A minibinder against Tail component

The target was the protein Tail component.

Target sequence: MDLVEQVYEALAKDTKLTELLADGKEGIRADLTSYSGRYPVLCYQVISDVPHLFGDDLELARRVTVQISVLTRNGSDAEIVVRVQKIMNSLGWTRESTNRIMDGKIRVTVIRFIVAEVEYE

Starting binder sequence: SSSSRIARGDPNSVATPEDVVDTVLETAEAIKAKDFDLGQELYNDLEGARDRAAARGDDDMATAIDNQLKILDRADAHYRRQ

Predicted structure:
Amino acid sequence: MDLVEQVYEALAKDTKLTELLADGKEGIRADLTSYSGRYPVLCYQVISDVPHLFGDDLELARRVTVQISVLTRNGSDAEIVVRVQKIMNSLGWTRESTNRIMDGKIRVTVIRFIVAEVEYE
Amino acid sequence: SSSSRIARGDPNSVATPEDVVDTVLETAEAIKAKDFDLGQELYNDLEGARDRAAARGDDDMATAIDNQLKILDRADAHYRRQ
């Protein structure tokens, strides 16, 4: 199963998280350019995917960074952020950074997670 | 470099997410190459980092490291059979 697919499925199946989103699991998006739903909403993106160097073998592992953005209009995003962190940690990802910005009235909390994806066949 | 690896034997060492990932990748490389002594040594470094994170209350980091160790366990078993 694709690594990003695993992230999506883990987020989407967590009812504590989806109950905090205005549109439930439909508010977990890879792309918001055509999203016209309500807040809160999540966006996930792979922002870096670097293969680990090989000797004479195929790719053994990858260094992957995923960005998860939590978008809220009113109120705190703290419970959502805590839930996202716990889900991602349970998959082996560590939080590399958290940044907060405002886009008009929308609070955007941008969380970056990093993992080593190891393939062993 | 020592700054890119988890410091051994230092009870105050705090691993960064980058250090953890770098060490997991090095462990996987050692296992793949069947350098099981080096693989075990690096694995033990990760266990130390997990335990230190838990001791300082960083349960998020401890959980993340523990799940990476489970992946390394499966890789180790796989390459030992070949």

All structures and binding outcomes described here were computed, not measured.

The first round tested A55E, in helix 2 of the binder, and predicted affinity stayed about the same. Neither alanine nor glutamate made a lasting contact with the target, so the added charge apparently had nothing to act on. The starting design remained the template, the best design so far and the basis for the next mutation.

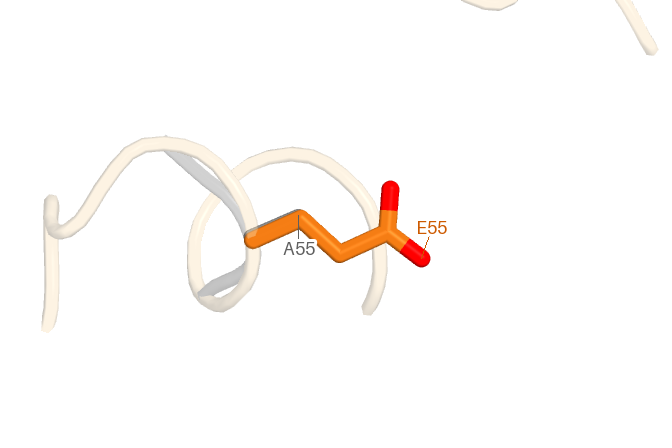
The binder's A55E site, with the old side chain gray and the new one orange; target residues, blue in close-ups, are too distant to appear here. Only one of the repeated predictions is pictured each time, with dashes for its possible hydrogen bonds; the text follows the consensus of the predictions, so the two can differ.

H78Y, in helix 3, increased predicted affinity. The histidine had rested against the target's Tyr120 and Glu121, and the tyrosine kept the same partners. Its larger ring may have covered this loop more fully, although the contacts alone did not explain the gain. Tyr78 became part of the template.

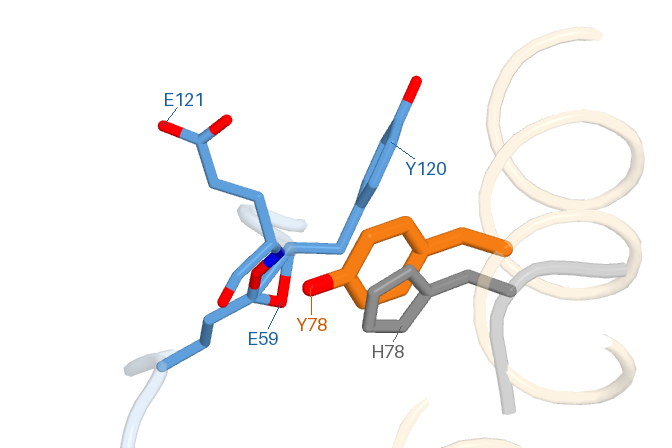
H78Y on the binder, with the target's Glu59, Tyr120 and Glu121.

With A64Y, also in helix 3, predicted affinity decreased sharply. Ala64 had sat against the target's Asn89 and Thr94. The tyrosine still touched Thr94 and formed a hydrogen bond to the target backbone at Ala116, but the binder's Pro17 and Met61 lost contact with Thr94, as did its Thr63 with Asn89. New polar contacts elsewhere, including a salt bridge from binder Glu18 to target Arg63, did not compensate. The bulky ring probably wedged apart closely fitted surfaces, and the template kept alanine.

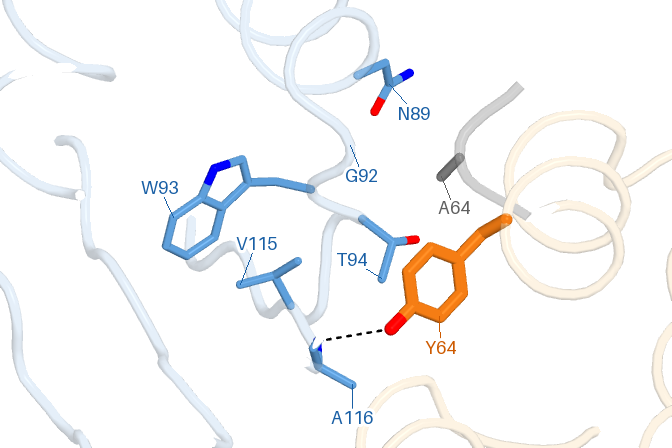
A64Y on the binder, among target residues including Asn89, Thr94 and Ala116.

The helix 1 mutation K32R was predicted to be harmless but brought no clear benefit. Lys32 had only grazed the target's Asp57 and Leu60, whereas the arginine lay against target Phe54 and Leu60. It formed no salt bridge, and the extra nonpolar contact seemed insufficient to matter. Lysine stayed in the template.

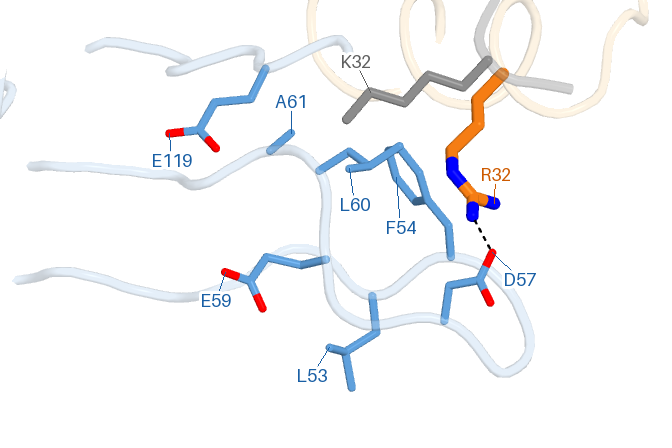
K32R on the binder, with nearby target residues including Phe54, Asp57 and Leu60.

Predicted affinity decreased with Q68L, in helix 3. The glutamine had touched the target's Gly92 and made a hydrogen bond to the backbone of target Ala116. Leucine preserved the Gly92 contact but had no polar group to make that bond, and the binder's Met61 also parted from the target's Thr94. The amide was probably valuable because it satisfied a backbone group on the target strand, something a hydrocarbon of similar size cannot do. The mutation was dropped.

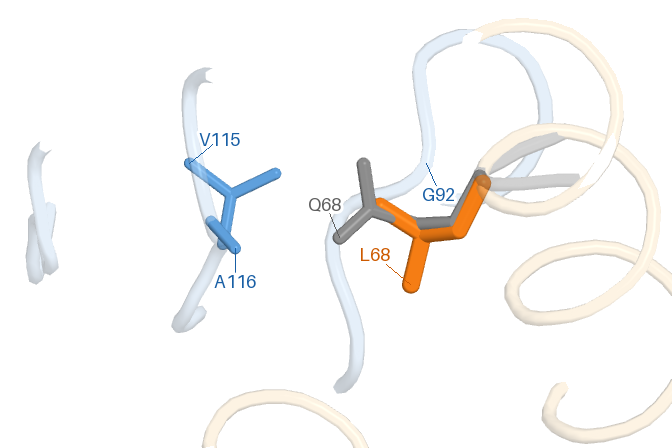
Q68L on the binder, beside the target's Gly92, Val115 and Ala116.

E29R, a charge reversal in helix 1, was predicted to be harmful. The glutamate had made only a glancing contact with the target's His52, and the arginine settled against target Phe54 instead. That exchange did not obviously account for the loss. The template retained Glu29.

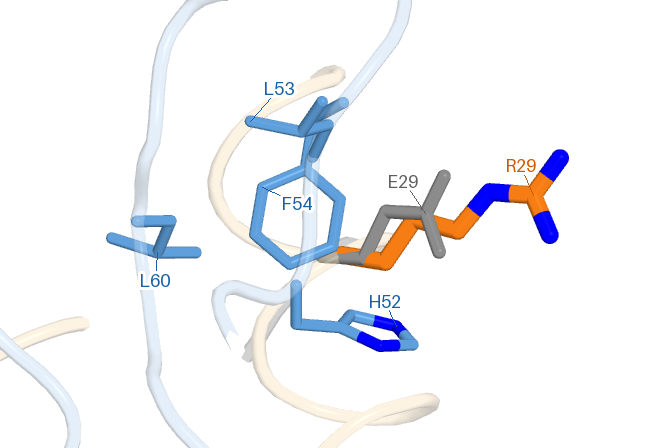
E29R on the binder, with the target's His52, Leu53, Phe54 and Leu60.

The opposite reversal in helix 3, R74E, left predicted affinity essentially unchanged. Both side chains leaned on the target's Tyr120, and the glutamate added a hydrogen bond to it. A new hydrogen bond often yields little when it merely replaces one with water, which may have been the case here. The mutation was not carried forward.

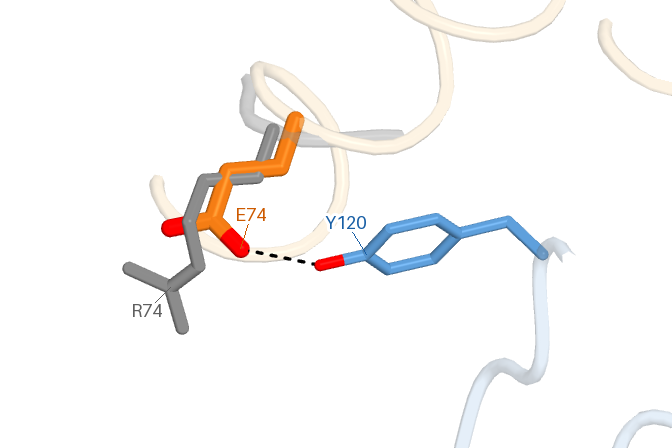
R74E on the binder, next to the target's Tyr120.

The next round combined L25Q in helix 1 with R74Y in helix 3, and predicted affinity decreased greatly. Leu25 had nestled among the target's His52, Arg63 and Ala116, while Arg74 had touched target Tyr120. The mutant could not be placed reliably on the target, so its contacts were unknown. Putting a polar amide in place of a well-packed leucine was a plausible cause, but this round could not separate the two mutations. Neither was kept.

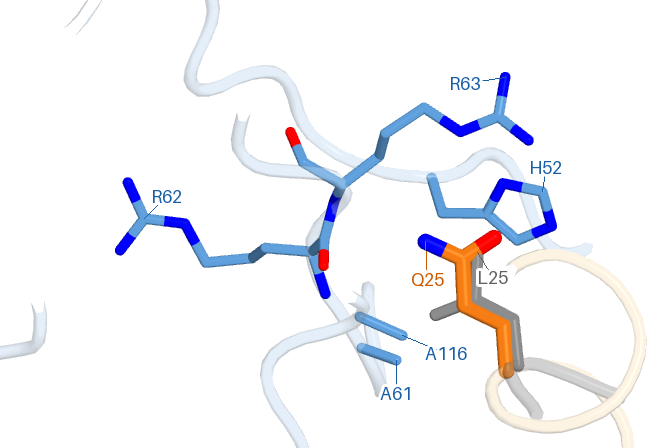
L25Q on the binder, with target residues including His52, Arg63 and Ala116.

L25E, made on its own, decreased predicted affinity. The glutamate still touched the target's His52 and formed a salt bridge with target Arg63, but it gave up leucine's contact with Ala116 on the target strand. The ion pair probably could not repay the lost nonpolar packing and the cost of stripping water from a carboxylate. The template was unchanged.

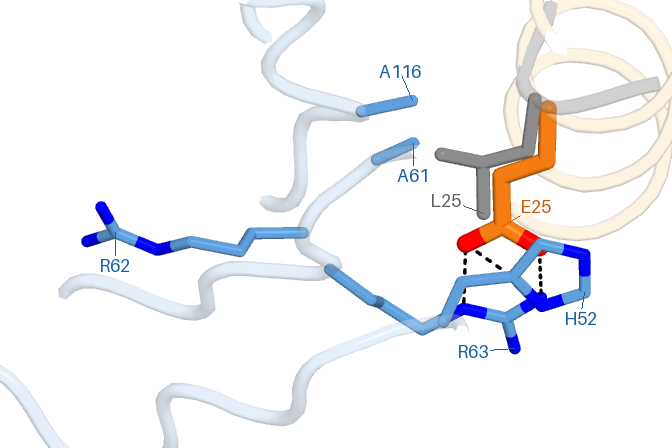
L25E on the binder, near the target's His52, Ala61, Arg62, Arg63 and Ala116.

At the same position, L25W was predicted to be very harmful. Where leucine had fitted against the target's His52, Arg63 and Ala116, tryptophan gave no dependable model of the complex. The indole may simply have been too large. Together with the glutamine and glutamate variants, it suggested a site suited to a nonpolar side chain of moderate size, and Leu25 stayed.

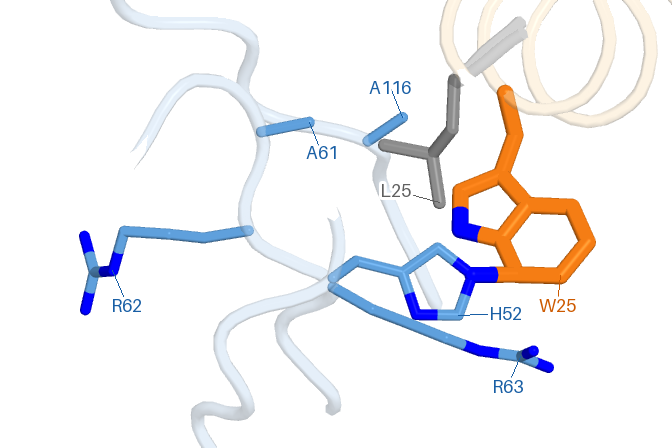
L25W on the binder, shown with target residues including His52, Arg63 and Ala116.

I71V and A75F, made together in helix 3, increased predicted affinity. Ile71 had only brushed the target's Leu91 and Val118, and the shorter valine kept just a light touch on Val118. Ala75 had contacted target Tyr120, whereas the phenylalanine spread across Val118, Glu119 and Tyr120. Meanwhile, binder Asn67 lost its hydrogen bond to the target backbone at Ser90, and binder Arg74 left Tyr120. Broader coverage by the aromatic ring was a plausible source of the gain, but neither mutation was tested alone. Both entered the template.

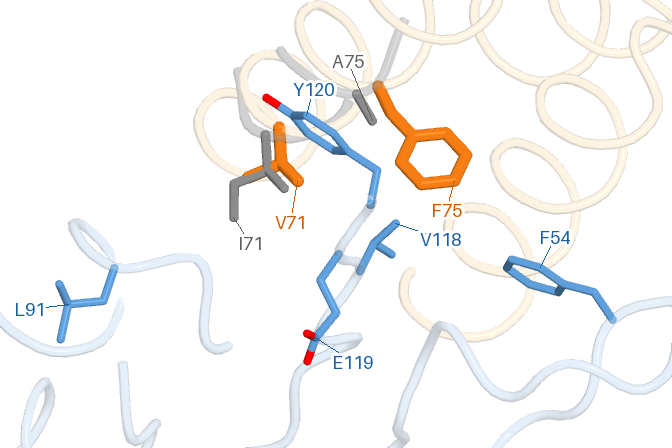
A75F and I71V on the binder, with the target's Phe54, Leu91, Val118, Glu119 and Tyr120.

I6L made no appreciable difference to predicted affinity. This position lay in a loop near the binder's amino terminus, where neither isoleucine nor its isomer leucine engaged the target consistently. The template kept Ile6.

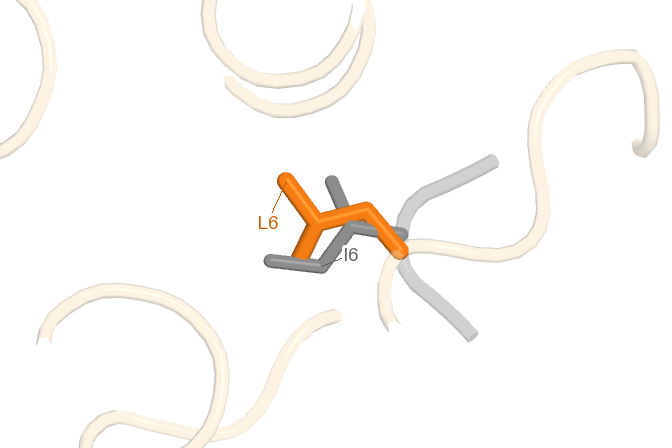
I6L on the binder, with no target residue near enough to be drawn.

The helix 3 pair M61R and N67Q was predicted to be helpful. Arg61 lay against the target's Thr94, as the methionine had. Asn67 had touched target Ser90 and bonded to the backbone of target Asn89; the longer glutamine traded that hydrogen bond for contact along the target's Ser90, Leu91 and Gly92. Nearby, binder Asp60 left target Gln85 and formed a salt bridge with target Lys86, while binder Ala64 lost contact with Thr94 in this model. The pair may have improved the fit around the end of the target helix, though the share of each mutation was unknown. Both were carried forward.

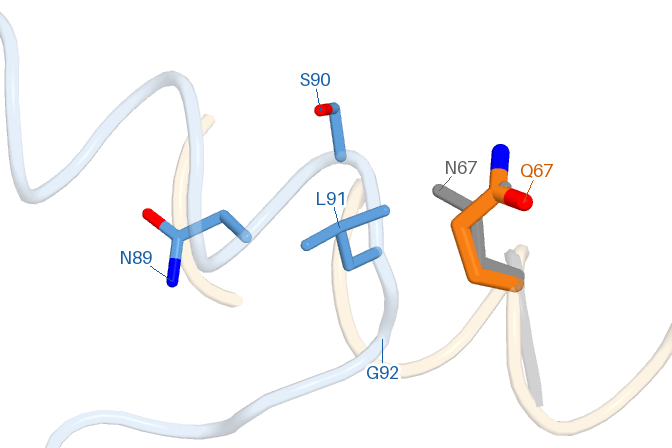
N67Q on the binder, alongside the target's Asn89, Ser90, Leu91 and Gly92.

When E18H in helix 1 was combined with D60V in helix 3, predicted affinity decreased steeply. Glu18 had been close to the like charge of the target's Glu96, and the histidine replaced that repulsion with a hydrogen bond while also touching target Ile114. Val60 kept the aspartate's contact with target Asn89 but lost the salt bridge to target Lys86. That loss may have outweighed an apparently favorable change at position 18, but the harm could not be assigned to either mutation. Both were discarded.

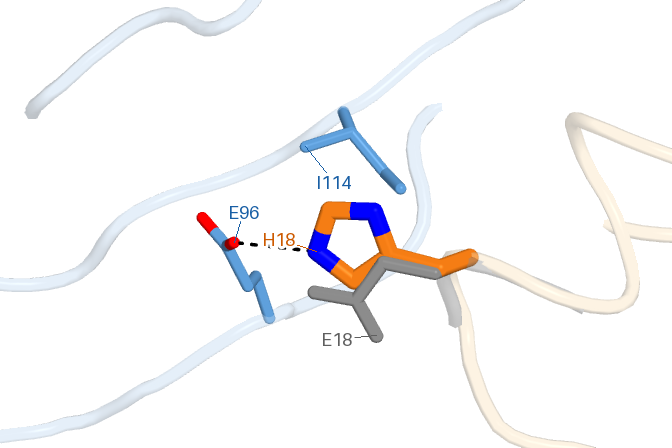
E18H on the binder, with the target's Glu96 and Ile114.

K32R was then tried again on the current template, and predicted affinity increased. By now Lys32 lay against the target's Phe54 and Leu60 and formed a salt bridge with target Asp56. Arginine preserved these contacts and added a salt bridge to target Glu121. Binder Glu29 also gained a hydrogen bond to the target backbone at Gly55, although binder Phe75 lost contact with target Glu119. A broad guanidinium group can engage several carboxylates at once, which may explain the benefit. In the earlier, neutral round it had formed no salt bridge, so its value seemed to depend on the mutations adopted in between. Arg32 joined the template.

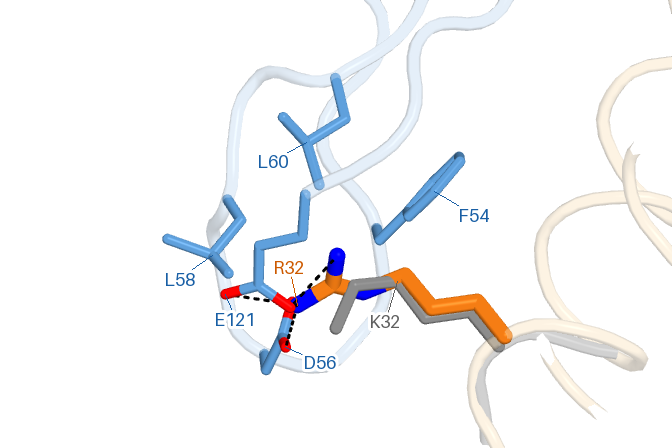
K32R on the binder, among the target's Phe54, Asp56, Leu58, Leu60 and Glu121.

A64H, in helix 3, was predicted to be harmful. In this template the alanine touched the target's Asn89 and Thr94. Histidine lay against target Trp93 and Thr94 and bonded to the target backbone at Gly92. Some helix 1 contacts were gained, but binder Pro17 lost Thr94, and binder Glu29 lost its hold on target Phe54 and Gly55. As with tyrosine, a larger side chain here appeared to win a local hydrogen bond at the expense of the wider fit. Ala64 was retained.

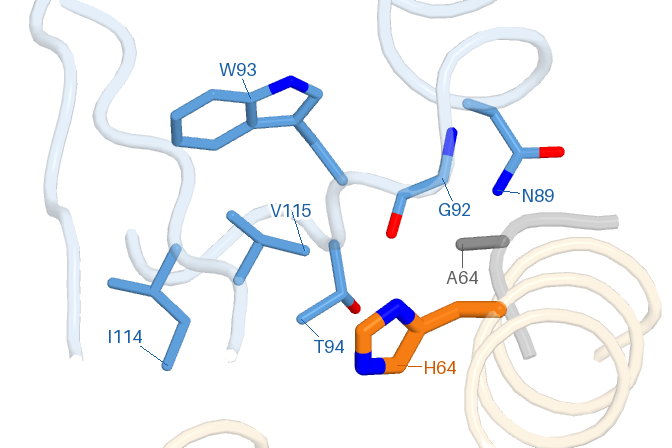
A64H on the binder, with target residues including Gly92, Trp93 and Thr94.

The best design overall carried K32R, M61R, N67Q, I71V, A75F and H78Y. Its predicted affinity was far higher than that of the starting binder, and its interface was modelled with confidence.

Final binder sequence: SSSSRIARGDPNSVATPEDVVDTVLETAEAIRAKDFDLGQELYNDLEGARDRAAARGDDDRATAIDQQLKVLDRFDAYYRRQ

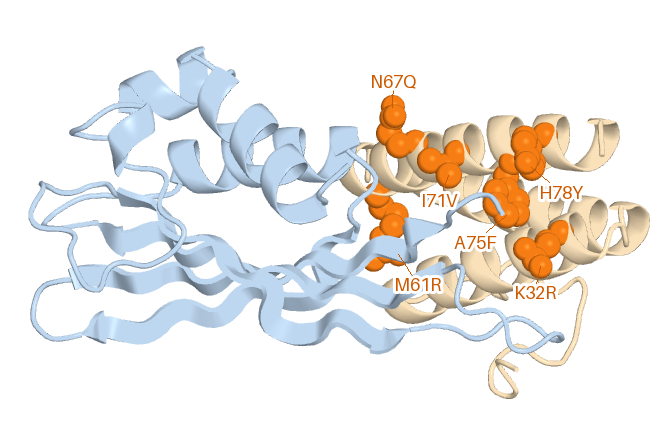
The whole final complex, with the target pale blue, the binder pale orange and the side chains that differ from the start as orange spheres.

The predictions favored a binder that met this target with helices 1 and 3. Along helix 1, the nonpolar Pro17, Val21, Val24, Leu25 and Ala28 covered the target strands around Thr94, Arg63, Ala116 and Val118, with binder Asp22 pairing with Arg63. Of these binder residues only Leu25 was varied, and its medium-sized hydrocarbon was preferred. Farther along, the models favored glutamate at binder position 29 and arginine at 32, provided the arginine could reach the target's Asp56 and Glu121.

On helix 3, they favored a small residue at position 64 and a glutamine at 68 to bond with the target backbone. Aromatic rings at 75 and 78 suited the surface around the target's Tyr120, although binder Phe75 was tested only together with Val71. The binder's Arg61 and Gln67 were likewise favored as a pair. The changes to avoid, by these predictions, were bulky rings at binder positions 25 and 64, a negative charge at 25, arginine at 29, leucine at 68, and the combinations of L25Q with R74Y and E18H with D60V.